# Side-chain replacements in a nanobody against a RelE/ParE family toxin

The target is a bacterial type II toxin-antitoxin system toxin of the RelE/ParE family.

Target sequence: MTLQVFQSPLFERQKKHLHPKEIGILDDVIRRLSDDPQIGQEKKGDLASVCVYKFKVKTRLLLLAYEFNESELLLISIESHQHFYRDLKRYIKA

Starting nanobody (numbered sequentially, like the target): QVQLVESGGGLVQVGGSLRLSCVVSGSIYSIFRMGWYRQAPGKRREMVADIKSDGSTIYAGSVKGRFTISRDNAKKTSYLQMNNVKPEDTGVYYCRLLDDGYYWGQGTQVTVSS

Folding the sequences together gives this model.
């Protein structure tokens, strides 16, 4: 069953900074996740509700953070591996 | 910066009721989604309820009909009304805010006793 996709404002802002080729591959990834959201890696600790799907575009490694439930795929953020965990952890309580 | 503060947790008897509150403080321009998640010892943090900017709601199957999420945008507050609580509702309840950022509260303990 294909999940309905929702994009957070954070994800929308970050997507605008991606190169068109990266957006094309990201759209393919989102389609796959909407059909099978369990192919990403479930996180633990402070990020326990978050799943991450890692993919490479040329030389760049991108991480897509998302959550899902019975009906929805919620896209949280998209950015490079180097910045991903730093930025996401900044918003989690100390 | 943005902070989320949960309150209302505590001890509640099986079949009883409890109301959790989450107040958002700091500079924030919009609230895309607010939600409540919970984590029991040894389990993953799971979504309990979520409320969107248009007022529509989502509930975990295990709490449908017993829990109600609501929000007061003027007070920047989300509420979780927990009715007919069960032992399996025991855990730490976390408020989550998603907008142009991704924020969690510190959590509030709910313990259901017989």
């Amino acid at each position: 069953m294909t999940l309905q996709v929702f994009q957070s404002p954070l994800f929308e802002r970050q997507k605008k900074h991606l190169h068109p080729k990266e957006i094309g591959i990201l759209d393919d990834v989102i389609r796959r996740l909407s059909d099978d959201p369990q192919i990403g890696q479930e996180k633990k600790g402070d990020l326990a509700s978050v799943c991450v799907y890692k993919f490479k575009v040329k030389t760049r490694l991108l991480l897509l953070a998302y959550e899902f439930n019975e009906s929805e795929l919620l896209l949280i953020s998209i950015e490079s591996h180097q910045h991903f965990y730093r930025d996401l952890k900044r918003y989690i309580k100390a | 910066q943005v902070q989320l503060v949960e309150s209302g947790g505590g001890l509640v008897q099986v079949g009883g009721s409890l109301r959790l509150s989450c107040v958002v403080s700091g500079s924030i321009y919009s609230i895309f989604r607010m939600g409540w998640y919970r984590q029991a010892p040894g389990k993953r943090r799971e979504m309990v309820a979520d409320i969107k900017s248009d007022g529509s709601t989502i509930y975990a199957g295990s709490v449908k009909g017993r829990f109600t999420i609501s929000r007061d945008n003027a007070k920047k507050t989300s509420y979780l009304q927990m009715n007919n609580v069960k032992p399996e509702d025991t855990g730490v309840y976390y408020c989550r805010l998603l907008d142009d950022g991704y924020y969690w509260g510190q959590g509030t303990q709910v313990t259901v006793s017989s």

All structures and binding outcomes reported here come from computation, and none has been measured.

## 1. Gly101Tyr

Gly101, in the binder's CDR3, only grazes target Leu10. With tyrosine here, the variant is a much poorer predicted binder than the starting design. It has no reliable docked position, possibly because the surrounding side chains leave little room for a ring.

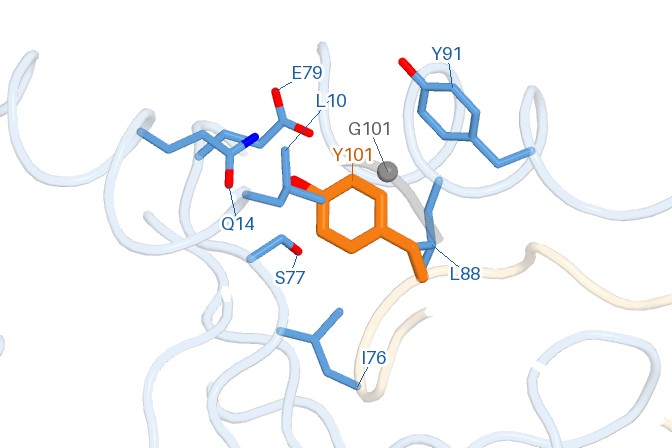
Gly101Tyr overlaid on the starting pose near target Leu10, Ile76 and Tyr91, with the old residue gray, the new one orange and the target blue. The close-ups each come from a single predicted structure, whose polar contacts are dashed; the text counts only contacts that most of the models share.

## 2. Tyr102Ile

Tyr102 in CDR3 hydrogen-bonds to target Ser49 and Glu67 and rests against Val50, Ile76 and Leu88. Replacing it with isoleucine gives a poorer predicted binder, whose placement is uncertain. Isoleucine cannot make the hydroxyl's hydrogen bonds, which may matter in this version of the loop.

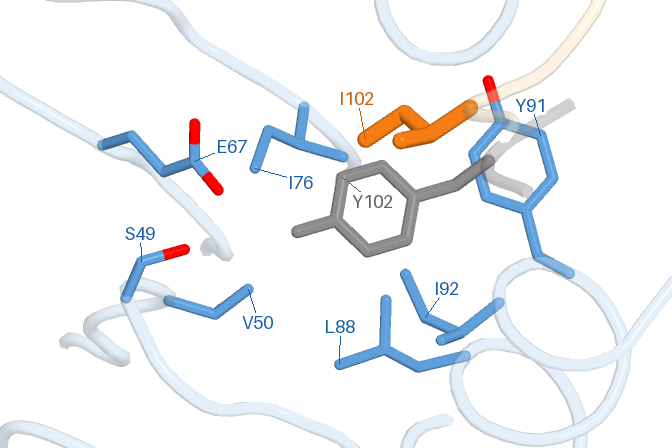
Tyr102Ile with target Ser49, Val50, Glu67, Ile76 and Leu88.

## 3. Asp99Trp

Asp99 in CDR3 forms a main-chain hydrogen bond with the backbone of target Leu10. The tryptophan variant is a poorer predicted binder, so the starting design remains the running best. No dependable complex emerges. A backbone bond needs no particular side chain, but the bulky indole may disturb the loop that presents it.

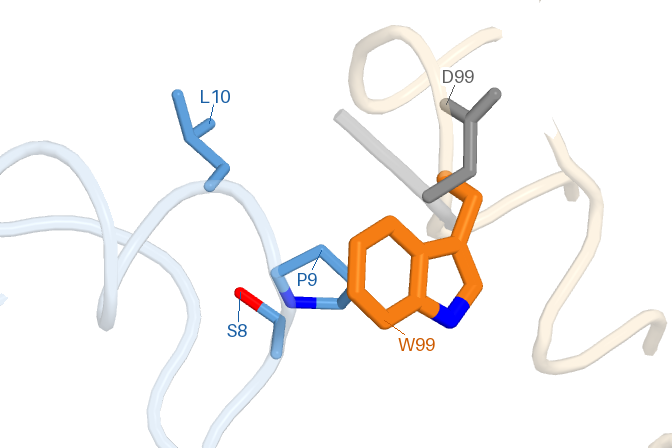
Asp99Trp overlaid on the starting pose beside target Ser8, Pro9 and Leu10.

## 4. Thr57Leu

Thr57 in CDR2 makes no sustained contact with the target. Leucine here yields a much better predicted binder, which becomes the running best.

Leu57 also stays clear of the target, but contacts shift elsewhere. Binder Arg45 now lies against target Ser49, the backbone of binder Gly61 hydrogen-bonds to Glu70, and binder Tyr102 meets Tyr91. Binder Arg33 and Leu98 loosen their hold on target Leu74, and Leu98 also draws back from Ser8. The benefit is probably indirect, through how the nanobody sits, and the contacts do not reveal its cause.

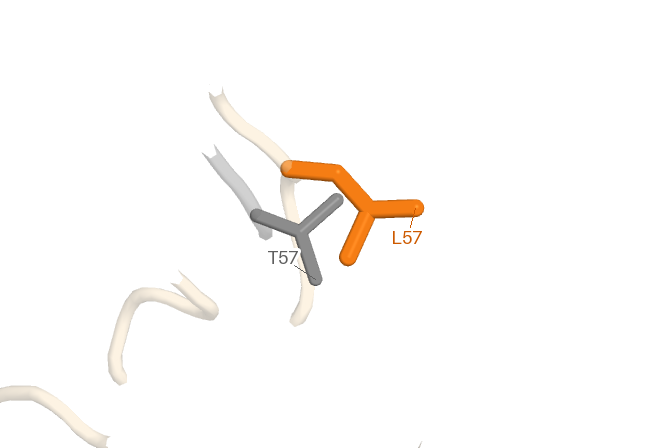
Thr57Leu, with no target residue near enough to be drawn.

## 5. Leu98Ile, Asp100Ser and Tyr102Trp

These replacements all lie in CDR3. Leu98 brushes target Ser8, Leu74 and Tyr91, and Asp100 forms a salt bridge with Arg13. Tyr102 hydrogen-bonds to Ser49 and Glu67, packs against Glu67, Tyr91 and Ile92, and pairs with the backbone of Lys93.

The combination is a much poorer predicted binder than the running best. It cannot be placed with confidence. The lost charge, the larger ring and the altered branching at 98 could each contribute.

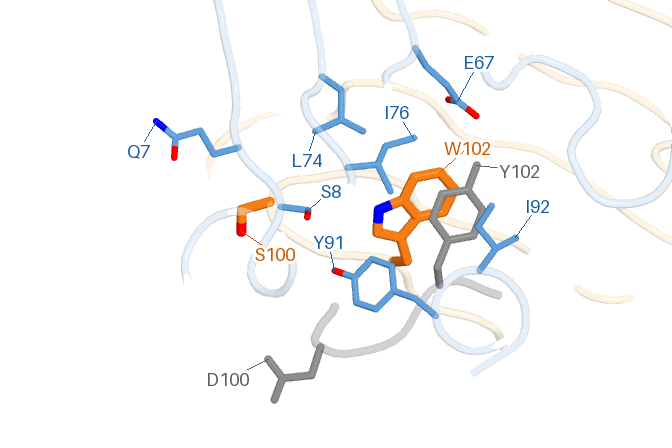
Tyr102Trp and Asp100Ser with target residues including Glu67, Leu74, Tyr91 and Ile92.

## 6. Arg96His

Arg96, at the base of CDR3, forms a salt bridge with Glu67 on a target strand. Histidine makes the nanobody a much poorer predicted binder, with no settled binding position. Being shorter and mostly uncharged at neutral pH, it probably cannot maintain the ion pair.

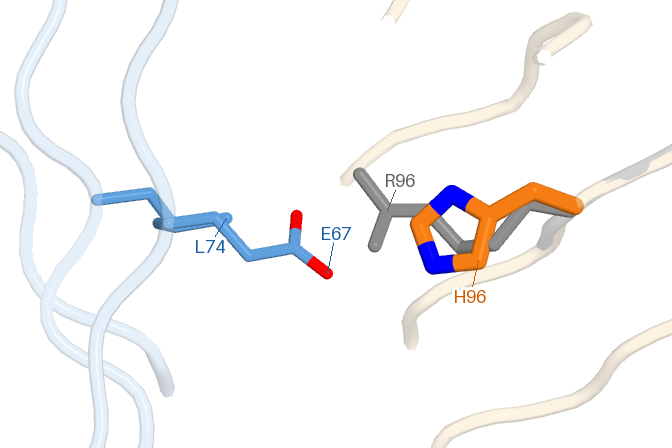
Arg96His with target Glu67 and Leu74.

## 7. Arg96Asn

Asparagine replaces the same binder arginine, the partner of target Glu67. This variant is also a much poorer predicted binder, and Arg96 stays. Docking is again unreliable. Together, the two variants suggest that hydrogen-bonding ability is insufficient here without arginine's reach and positive charge.

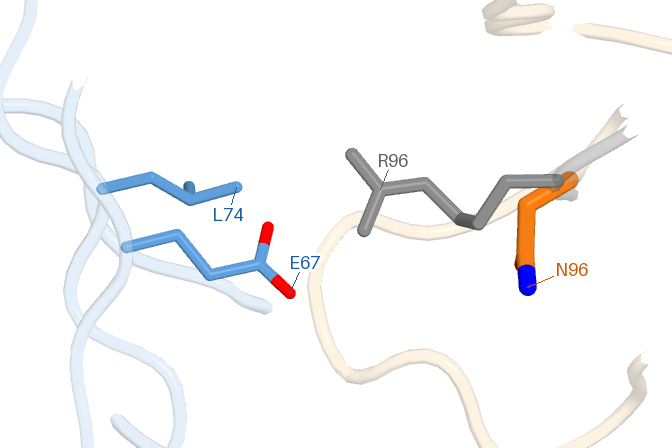
Arg96Asn overlaid on the earlier pose near target Glu67 and Leu74.

## 8. Phe32Thr, Arg33Met and Lys52Arg

In CDR1, Phe32 lies against target Gln7, Ser8, Pro9 and Leu74. Its neighbor Arg33 and the CDR2 residue Lys52 both form salt bridges with target Glu72. Together, the replacements produce a much poorer predicted binder.

Thr32 has no lasting contact, while Met33 gives up the salt bridge and packs against Ser8, Pro9 and Leu74. Arg52 still pairs with Glu72. Binder Leu98 gains contact with Ser8, but binder Trp104 loses target Ser49, Lys93 and Ala94. Reduced charge pairing and a small polar residue at 32 are plausible causes, though neither is isolated.

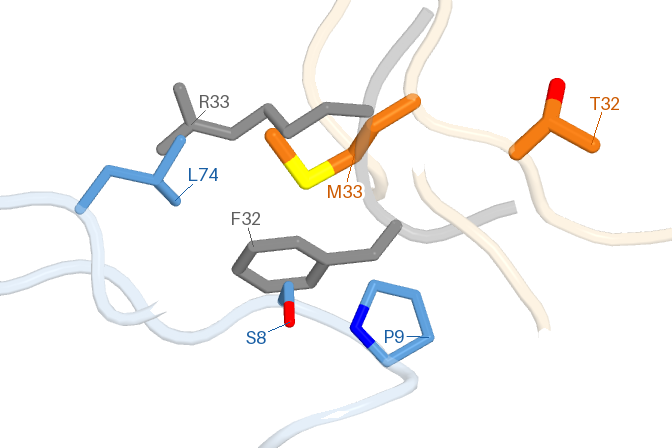
Phe32Thr and Arg33Met near target Ser8, Pro9 and Leu74, with the earlier binder overlaid on the new pose.

## 9. Phe32Leu

Leucine replaces binder Phe32, whose ring covers target Gln7, Ser8, Pro9 and Leu74. The result is a better predicted binder, and Leu32 joins Leu57 in the running best.

Leu32 touches only Pro9. Binder Leu98 regains its packing against target Leu74, while binder Tyr37 loses Ser49. A smaller hydrophobic side chain may preserve the useful contact with the proline while letting CDR3 settle against the target's sheet.

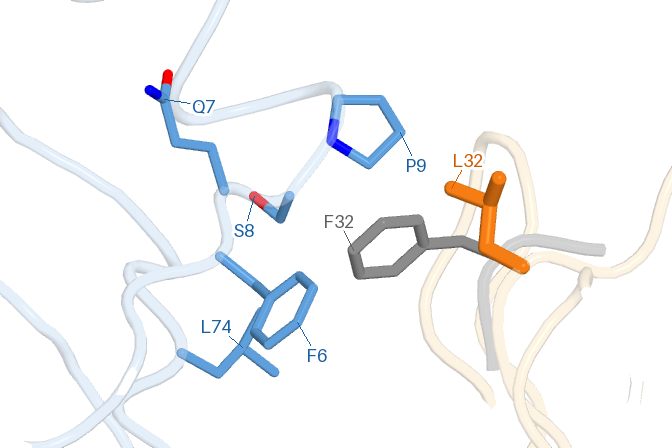
Phe32Leu with target Phe6, Gln7, Ser8, Pro9 and Leu74.

## 10. Ile58Val, Arg96Gly and Tyr103Ser

Ile58 in CDR2 packs against target Glu72. In CDR3, Arg96 pairs with Glu67 and Tyr103 lies along Lys93. Shortening all three gives a much poorer predicted binder, which lacks a trustworthy pose. Losing the Glu67 salt bridge is a likely cause, given the single replacements of Arg96, but the other changes may add to it.

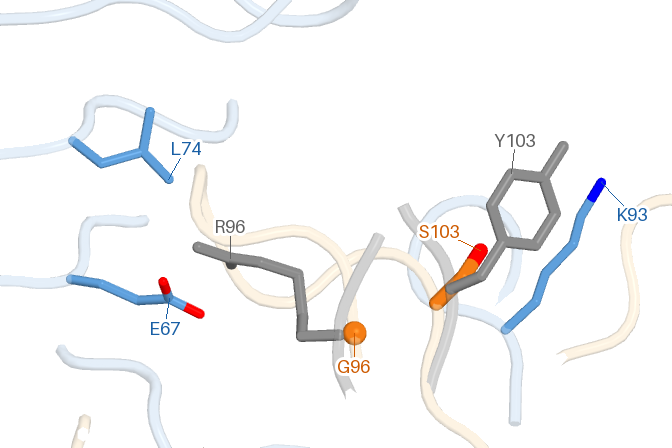
Tyr103Ser and Arg96Gly overlaid on the earlier pose near target Glu67, Leu74 and Lys93.

## 11. Gly101Tyr with Leu32 and Leu57 present

In the running best, binder Gly101 makes only glancing contact with target Tyr91. Introducing tyrosine in this background gives a much poorer predicted binder.

Tyr101 does pack against Tyr91 and Lys93. Binder Arg33 and Leu98 also reach target Phe6, and binder Arg44 reaches Phe68. However, Leu98 leaves Leu74, and binder Tyr102 loses its hydrogen bond to Ser49. Adjacent tyrosines at 101 and 102 may be hard to accommodate together, so that the new packing comes at the expense of the existing fit.

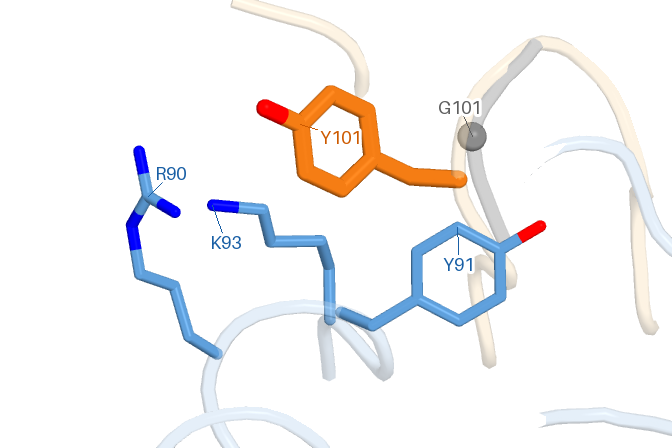
Gly101Tyr with target Arg90, Tyr91 and Lys93.

## 12. Lys52Trp

Lys52 in CDR2 forms a salt bridge with target Glu72. With tryptophan in its place, the nanobody is a much poorer predicted binder, and its position on the target is unresolved. A large neutral ring is probably ill suited to a site where a flexible cation meets a carboxylate.

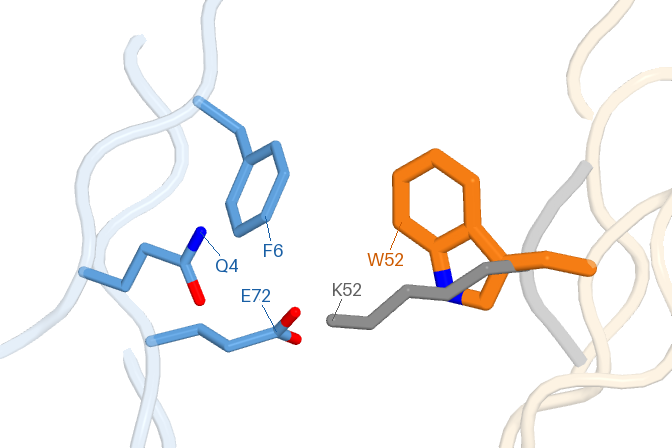
Lys52Trp overlaid on the earlier pose near target Gln4, Phe6 and Glu72.

## 13. Ile58Val, Gly101Tyr and Tyr102Ile

Binder Ile58 packs against target Glu72, and Gly101 skims Tyr91. Binder Tyr102 hydrogen-bonds to Ser49 and Glu67, contacts Glu67, Tyr91 and Ile92, and pairs with the Lys93 backbone. This variant is a better predicted binder, and all three replacements are carried forward.

Val58 keeps the Glu72 contact, and Tyr101 lies against Tyr91 and Lys93. Ile102 gives up the side-chain hydrogen bonds but packs against Ile76, Tyr91 and Ile92, with backbone hydrogen bonds to both Tyr91 and Lys93.

Tyr101 and Ile102 were each unfavorable alone, which suggests that they depend on one another. The smaller, β-branched isoleucine may make room for the ring and favor strand-like pairing with the target's C-terminal segment. This remains an inference, since Val58 arrives with them and Ile102 was tested alone only in the starting design.

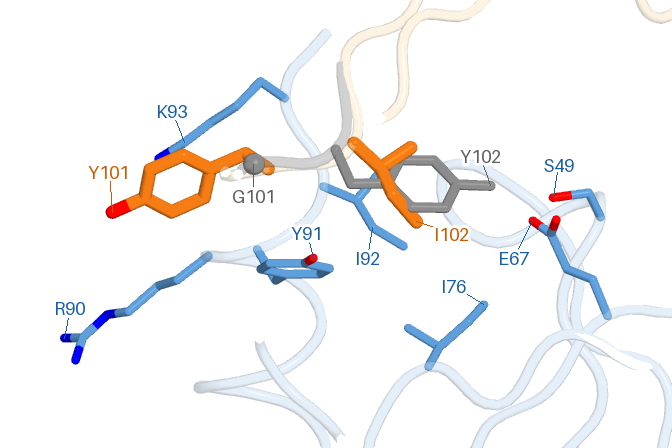
Tyr102Ile and Gly101Tyr with target residues including Ile76, Tyr91, Ile92 and Lys93.

## 14. Leu32Pro

Leu32 in CDR1 rests on target Pro9. Replacing it with proline leaves a much poorer predicted binder. Pro32 makes no persistent contact with the target. It probably lacks the reach of leucine, and its constrained backbone may also distort the loop.

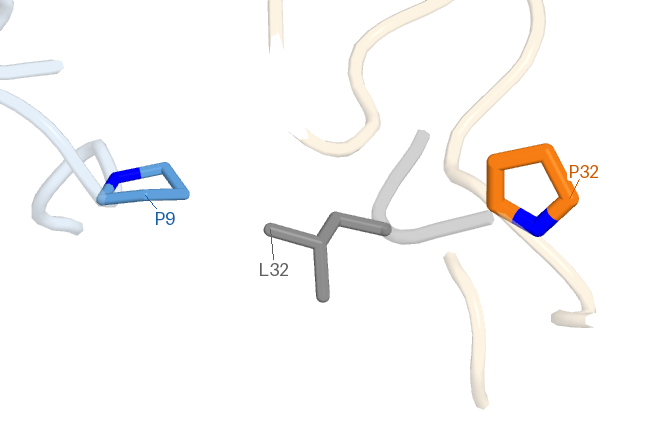
Leu32Pro beside target Pro9.

## 15. Tyr101Leu

Binder Tyr101 packs against target Tyr91 and Lys93. The leucine variant is a poorer predicted binder, so tyrosine is retained. Leu101 touches the same residues, but binder Leu98 loses target Leu74. With isoleucine at 102, a flat ring may fit this surface and support the loop better than a branched aliphatic chain does.

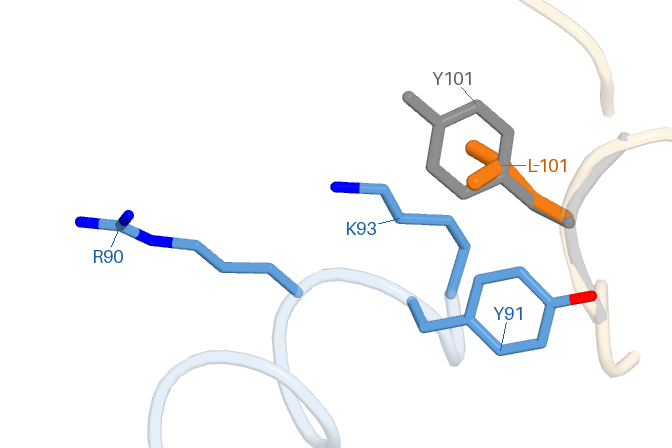
Tyr101Leu with target Arg90, Tyr91 and Lys93.

## 16. Leu32Gly, Leu98Phe and Ile102Glu

Binder Leu32 contacts target Pro9, and Leu98 contacts Leu74. Binder Ile102 sits against Ile76, Tyr91 and Ile92 and pairs with the backbone of Tyr91 and Lys93. A much poorer predicted binder results, with no convincing docked arrangement. Glycine removes a side chain, phenylalanine adds bulk, and glutamate brings charge to a hydrophobic patch near target Glu67. Any of these could be responsible.

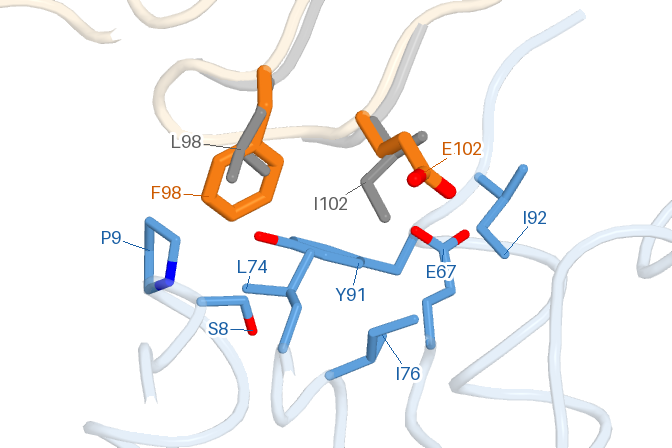
Ile102Glu and Leu98Phe overlaid on the earlier pose near target Glu67, Leu74, Ile76, Tyr91 and Ile92.

## 17. Arg33Ser, Asp100Leu and Ile102Ser

Binder Arg33 pairs with target Glu72, and Asp100 now only brushes Tyr91. Binder Ile102 supplies the packing and backbone pairing around Ile76 and Tyr91 to Lys93. This combination is a much poorer predicted binder than the running best and has no well-defined pose. The serines remove a charge pair and a hydrophobic anchor, which plausibly explains the decline, although Leu100 may also contribute.

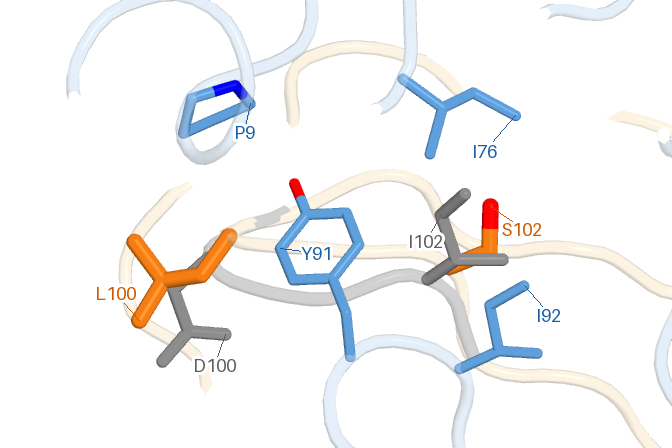
Ile102Ser and Asp100Leu overlaid on the earlier pose near target Pro9, Ile76, Tyr91 and Ile92.

## Final design

The best design overall is variant 13, which carries Phe32Leu, Thr57Leu, Ile58Val, Gly101Tyr and Tyr102Ile. It is a much better predicted binder than the starting nanobody, and its interface is modelled with confidence.

Final sequence: QVQLVESGGGLVQVGGSLRLSCVVSGSIYSILRMGWYRQAPGKRREMVADIKSDGSLVYAGSVKGRFTISRDNAKKTSYLQMNNVKPEDTGVYYCRLLDDYIYWGQGTQVTVSS

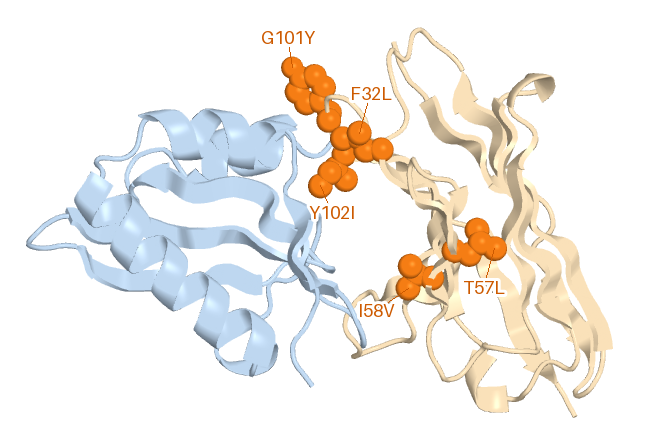
The final complex, with the target pale blue, the binder pale orange and the side chains that differ from the start shown as orange spheres.

## What the predictions favor against this target

The predictions favor long, positively charged side chains opposite the target's acidic strand residues: binder Arg96 for Glu67, and Arg33 and Lys52 for Glu72. Every variant that removes one of these charges is a much poorer predicted binder, although Arg33 is changed only in combinations.

Around these charges, the favored side chains are medium-sized and hydrophobic. Binder Leu32 meets target Pro9, Leu98 meets Leu74, and Ile102 meets Ile76, Tyr91 and Ile92. An aromatic residue at 101 suits target Tyr91 and Lys93 when accompanied by Ile102, and CDR3 pairs with the backbone of that segment through Ile102 and the adjoining framework residue Trp104. Leucine is also favored at 57, despite not touching the target.

The predictions argue against neutral replacements at 52 and 96, proline at 32, and tyrosines at both 101 and 102. Polar or charged residues at 102 also appear unsuitable, on the weaker evidence of combined replacements. Added contacts alone do not ensure a better predicted binder, and neighboring CDR3 positions are best assessed together.